# Fitting an antibody to the Treponema protease Prp

How can one binder satisfy a surface that mixes nonpolar side chains, charges and exposed backbone? Burying nonpolar groups is generally favorable, but polar groups stripped of water need new partners. This site on the ribosomal processing cysteine protease Prp from Treponema poses that problem across helices, strands and loops.

The target sequence, possibly one domain of the protein: MTEVTLSCGRNGAVKTCEANGHACSSRKGSDVVCAAVSALLKTAMLVLSHTENVAFDADVSARGKLAFRADMQENLGGPDKIEAESRLRCVADFIRSGVSSVSDEYPGYVLLRENTIG

The starting antibody Fv: VH: QVQLQQSGPGLVKPSQTLSLTCGISGDSISSDDVAWNWLRQSPSRGLEWLGRTYYRSSWRNDYAVSMKSRITINPDTSRNQFSLQLNSVTPEDTAVYYCARGLNLRDFLDLYVFDVWGRGTLVTVSS VL: QSVLTQPPSASGTPGQRVTISCSGSSSSMGVMFINWYQQVPGKPPKLLIYYNKDRPSGVSDRFSGSKSGTSASLAISGLQSEDEADYYCEAQDLLLNEDVFGGGTKLTVL

All structures here are computed models, and the binding outcomes are predictions drawn from them, not measurements. H: and L: mark the antibody's heavy and light chains, and unprefixed residues belong to Prp. Numbering is sequential along each chain.

Initially, H:Phe108 and H:Leu109 in CDR-H3 lie against Ala19, Val37, Lys42 and their neighbors, while CDR-L1 reaches from Met45 to Val60. Each variant is compared with the parent sequence, the best design so far.

## 1. L:L94F

L:L94F is predicted to impair binding. The CDR-L3 leucine only grazes Lys42 and Met45, and phenylalanine yields no reliable model of the complex. A rigid ring may fit poorly here, but the contacts do not establish why. Leucine stays.

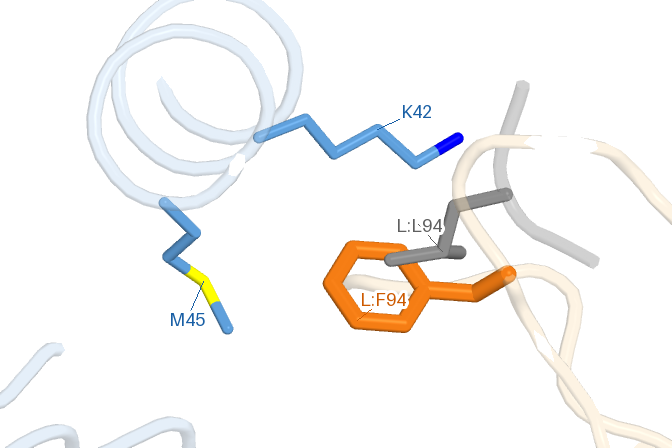
L:L94F beside Lys42 and Met45, with the old side chain gray, the new one orange and target residues blue. Throughout, dashed lines are the polar contacts of just the one model drawn; the text goes by what most predictions agree on, which may be fewer bonds.

## 2. H:R106W

With H:R106W, predicted affinity is essentially unchanged. The CDR-H3 arginine rests against Val60. Tryptophan also reaches Gly64, Lys65 and Leu66 and hydrogen-bonds to the Lys65 backbone, but H:Leu109 loses its contact with Leu66. Gains and losses may cancel, and the substitution is not kept.

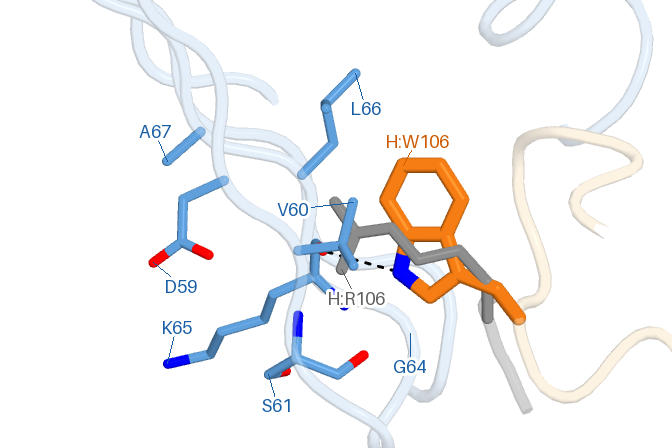
H:R106W with Val60, Gly64, Lys65 and Leu66.

## 3. L:V31H

Predicted affinity falls with L:V31H. In CDR-L1, valine covers a hydrophobic patch of Met45, Leu46 and Phe56. The histidine variant cannot be placed with confidence, plausibly because its polar ring suits that patch poorly. The parent sequence stands.

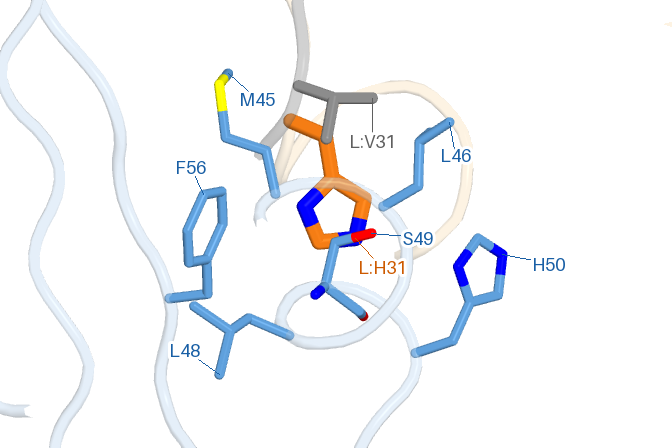
L:V31H laid onto the parent's pose, near Met45, Leu46 and Phe56.

## 4. L:F33E/L:L95P

The variant L:F33E/L:L95P is predicted to bind worse and is dropped. In the parent, L:Phe33 lies across Ala58, Asp59 and Val60, and L:Leu95 meets Leu46. The new binding geometry is uncertain. Glutamate might repel Asp59, and proline might distort CDR-L3, but their effects cannot be separated.

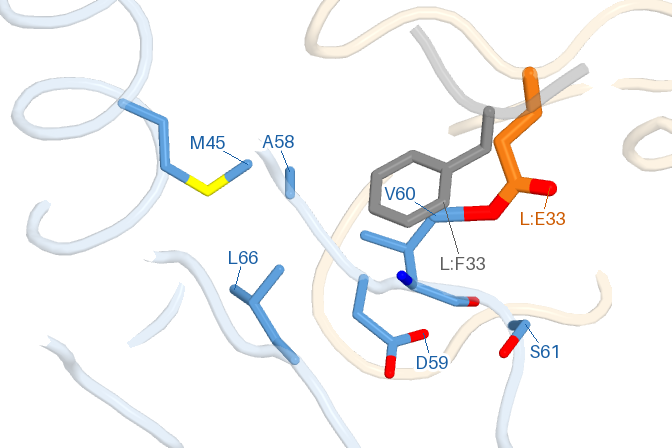
L:F33E near Ala58, Asp59 and Val60.

## 5. H:D33L

H:D33L leaves predicted binding about level. The CDR-H1 aspartate forms a salt bridge with Arg27, whereas leucine merely brushes Ala23 and Ser25. That bridge apparently contributes little, as is common when water competes for charges. Aspartate is retained.

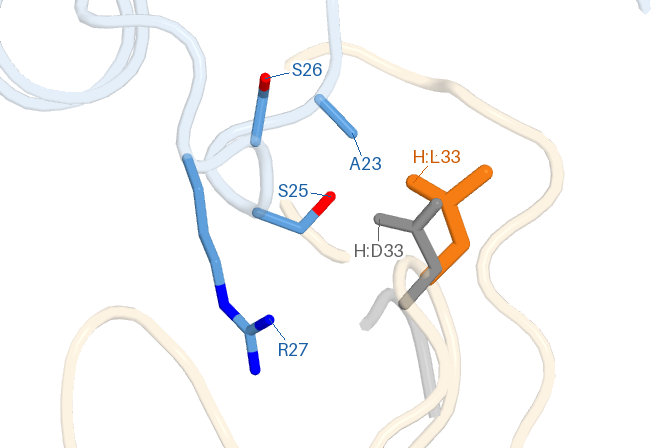
H:D33L beside Ala23, Ser25 and Arg27.

## 6. H:D32S/H:F108W/L:G30R

The modelled interface improves with H:D32S/H:F108W/L:G30R, which becomes the parent sequence. H:Phe108 contacts Ala19, Gly21 and Val37. Tryptophan keeps Ala19, Val37 and the hydrogen bond from its backbone to Ser38, while extending to Thr2, His22, Lys65 and Leu66. It also hydrogen-bonds to the Gly64 backbone; unlike phenylalanine, its ring carries a donor.

L:Arg30 bonds to the backbones of Ser49 and Val54, where glycine offers no side chain. H:Ser32 gives up aspartate's marginal contacts around Ser26. The antibody also shifts, pairing H:Asp107 with Arg63 while separating L:Lys53 from Asp59 and H:Leu109 from Leu66. Broader packing and backbone recognition probably help, but no single substitution can take the credit.

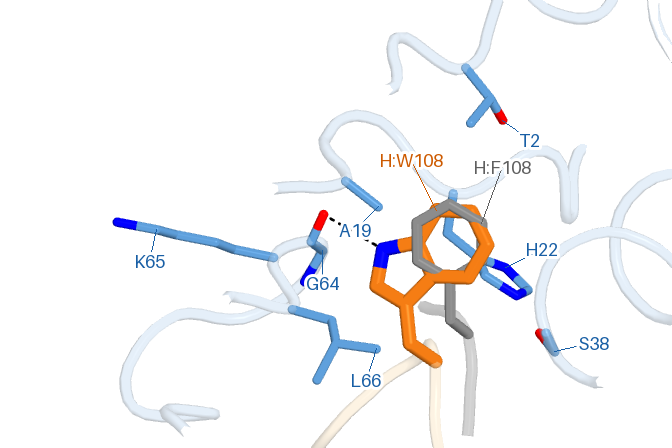
H:F108W among Thr2, Ala19, His22, Ser38, Gly64, Lys65 and Leu66.

## 7. L:V31L

Predicted affinity rises with L:V31L, and it is carried forward. In the shifted complex, valine packs only against Met45. Leucine, one carbon larger, reaches Leu46 and Phe56 too, and H:Leu109 gains contact with Met45. Together with the histidine result, this suggests that the patch favors nonpolar character with sufficient reach.

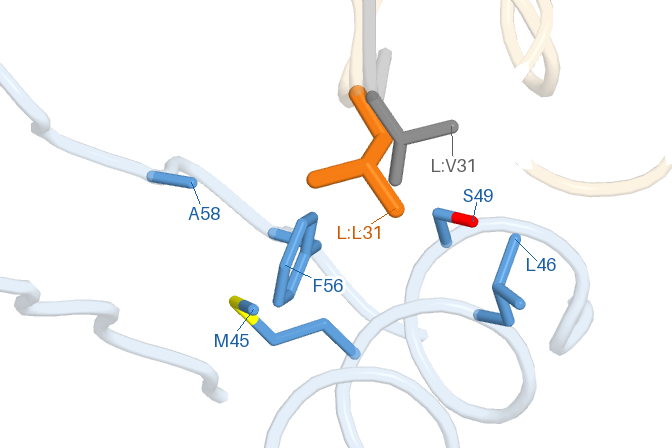
L:V31L with Met45, Leu46 and Phe56.

## 8. H:D107I/L:S27I/L:L94N

H:D107I/L:S27I/L:L94N is predicted to impair binding severely and is discarded. In the parent, H:Asp107 pairs with Arg63 and bonds to the Gly64 backbone, L:Ser27 meets His50, and L:Leu94 skims Lys42 and Leu46. No dependable arrangement emerges for the variant. Isoleucine cannot make aspartate's polar interactions, a plausible cost, although the other substitutions may contribute.

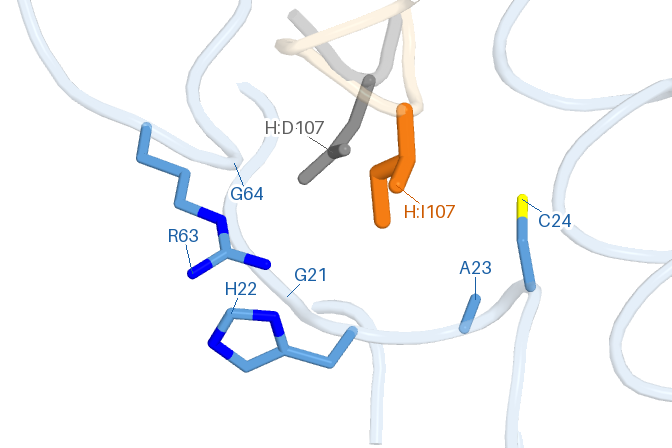
H:D107I near His22, Arg63 and Gly64.

## 9. H:L111I

The modelled interface deteriorates with H:L111I, so leucine remains. This CDR-H3 residue sits against Val60, which isoleucine scarcely reaches. The two are isomers, so the loss probably reflects shape: branching nearer the backbone changes where the nonpolar bulk lies.

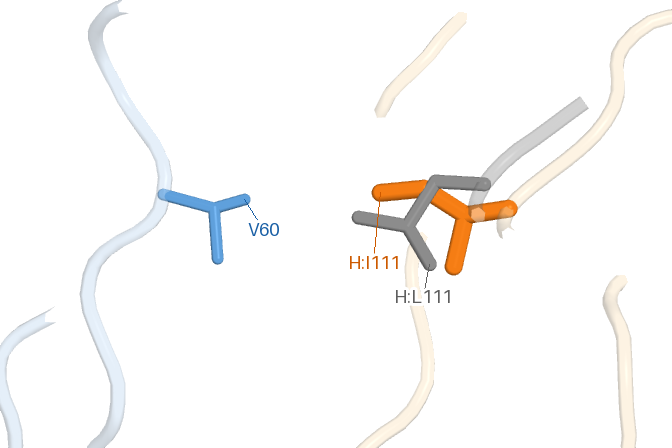
H:L111I beside Val60.

## 10. H:W108R/H:L109Y/L:F33P

Predicted affinity falls steeply with H:W108R/H:L109Y/L:F33P, and the parent sequence is kept. The substitutions remove tryptophan's broad packing surface, the leucine against Lys42 and Met45, and the ring over Ala58 and Val60. The resulting model is too uncertain to assign new contacts. Lost hydrophobic packing is a reasonable explanation, though each position's share is unknown.

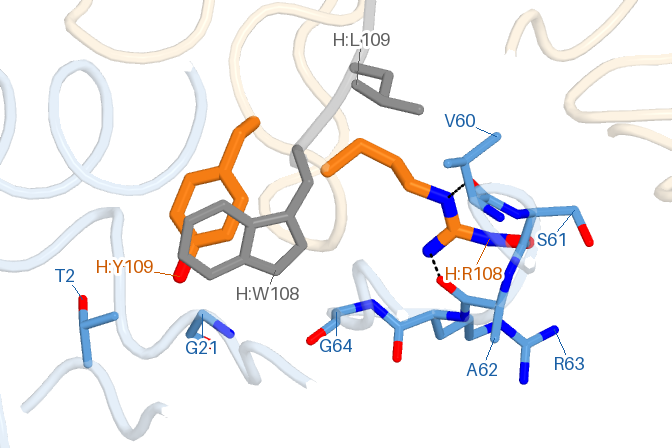
H:W108R/H:L109Y with Thr2, Gly21 and the loop from Val60 to Gly64.

## 11. H:S57K/H:L105W/L:L31V

The combination H:S57K/H:L105W/L:L31V is predicted to bind far worse and is set aside. Two marginal contacts grow: H:Lys57 forms a salt bridge with the target's Asp31, and H:Trp105 leans on Arg63. However, L:Val31 only grazes the patch that leucine covers, H:Asp107 loses its bond to Gly64, and L:Ser27 leaves His50. Reversing variant 7 probably explains some of the loss, but not necessarily its size. Added contacts do not guarantee a better design.

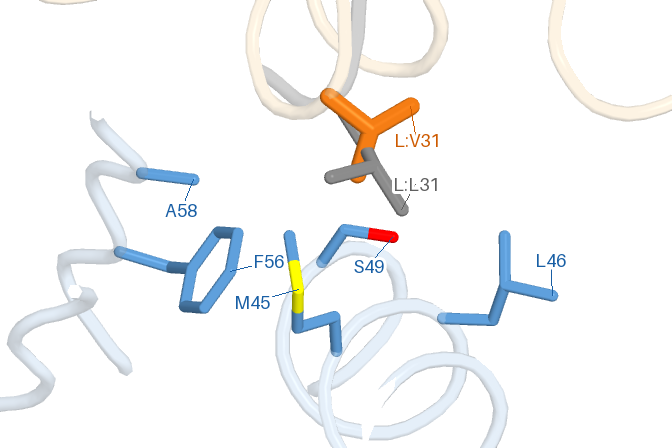
L:L31V near Met45, Leu46, Ser49 and Phe56.

## 12. H:D107Q/H:D110E

With H:D107Q/H:D110E, the modelled interface deteriorates sharply, and neither substitution is adopted. Glutamine trades aspartate's interactions with Arg63 and Gly64 for contact with Ala23, including a bond to its backbone, and the antibody repositions. Neither H:Asp110 nor H:Glu110 touches Prp consistently. As in variant 8, losing the charge opposite Arg63 is a likely cause, although H:Glu110 could alter the loop indirectly.

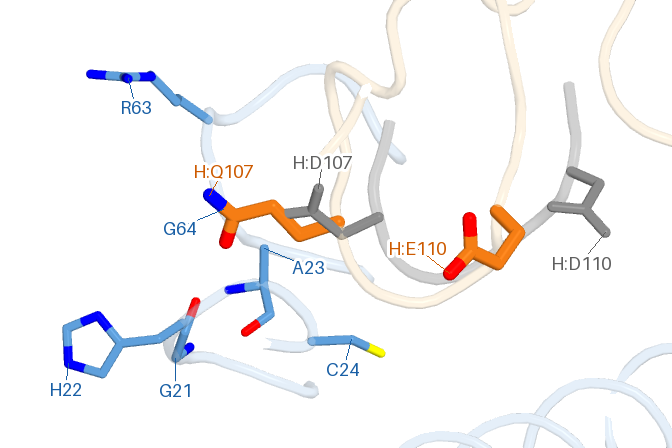
H:D107Q/H:D110E with Ala23, Arg63 and Gly64.

## 13. H:R106Q

H:R106Q is predicted to improve binding and enters the parent sequence. Arginine bonds to the backbones of Val60 and Ser61. Glutamine bonds to that of Lys65 instead and still rests against Val60. Meanwhile, L:Tyr51 regains Val60 and L:Lys53 regains Asp59.

Tryptophan also removes the charge and reaches Lys65 in variant 2, without benefit. Glutamine's smaller size may therefore matter, although the two variants have different parents.

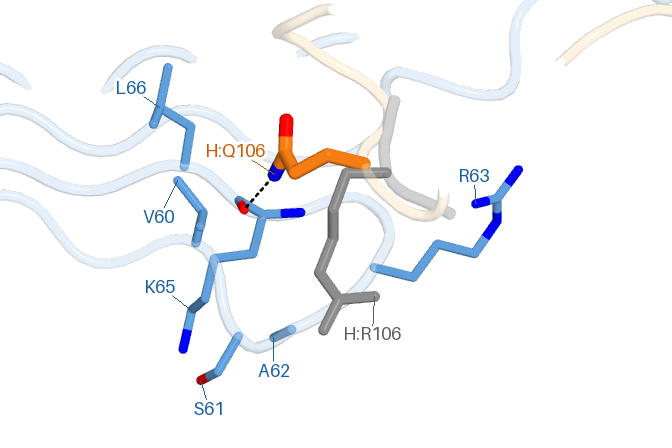
H:R106Q beside Val60, Ser61, Arg63 and Lys65.

## 14. L:D54N/L:L95K

Predicted affinity rises with L:D54N/L:L95K, and both are kept. In CDR-L2, aspartate has no lasting target contact, whereas asparagine touches Ser61 and bonds to its backbone. L:Lys95 loses most of leucine's contact with Leu46, and the bridge between L:Lys53 and Asp59 disappears. However, H:Gln106 gains bonds to the Val60 and Gly64 backbones. A closer fit to this target loop may outweigh the losses, but neither substitution is tested alone.

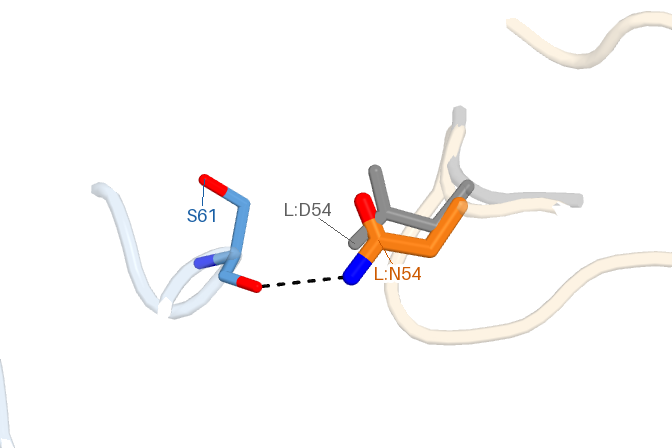
L:D54N beside Ser61.

## What Prp asks of a binder

Variant 14 is the best design overall and is predicted to bind far better than the start. It carries H:D32S/H:R106Q/H:F108W and L:G30R/L:V31L/L:D54N/L:L95K.

Its sequence: VH: QVQLQQSGPGLVKPSQTLSLTCGISGDSISSSDVAWNWLRQSPSRGLEWLGRTYYRSSWRNDYAVSMKSRITINPDTSRNQFSLQLNSVTPEDTAVYYCARGLNLQDWLDLYVFDVWGRGTLVTVSS VL: QSVLTQPPSASGTPGQRVTISCSGSSSSMRLMFINWYQQVPGKPPKLLIYYNKNRPSGVSDRFSGSKSGTSASLAISGLQSEDEADYYCEAQDLKLNEDVFGGGTKLTVL

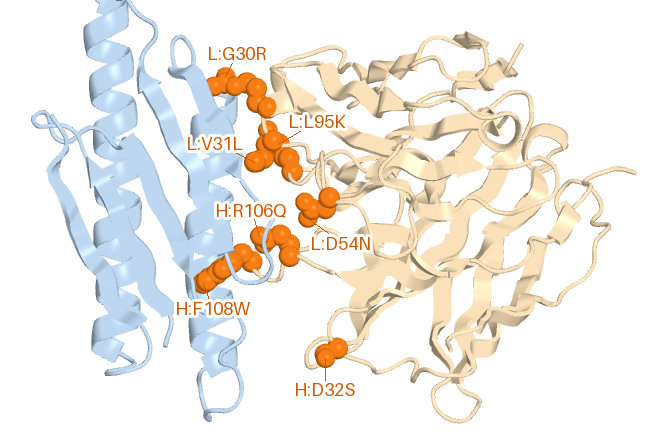
The final complex, with Prp pale blue, the antibody pale orange and side chains that differ from the start as orange spheres.

The predictions favor well-fitted hydrophobic groups: a large aromatic at H:108 between Ala19, Val37 and Leu66, leucine at L:31 over Met45, Leu46 and Phe56, and leucine at H:111 against Val60. H:Leu109 and L:Phe33 complete this packing.

Around it, they favor glutamine at H:106, an acid at H:107 facing Arg63, and partners for the target backbone in L:Arg30 and L:Asn54. Single substitutions support the choices at L:31, H:106 and H:111, while the others rest on combined changes and modelled contacts.

The predictions argue against histidine or a return to valine at L:31, isoleucine at H:111, phenylalanine at L:94, and combinations that remove H:Asp107 or the aromatic contacts. They also give little reason to pursue salt bridges for their own sake, since those to Arg27 and Asp59 can be lost without a net fall in predicted affinity.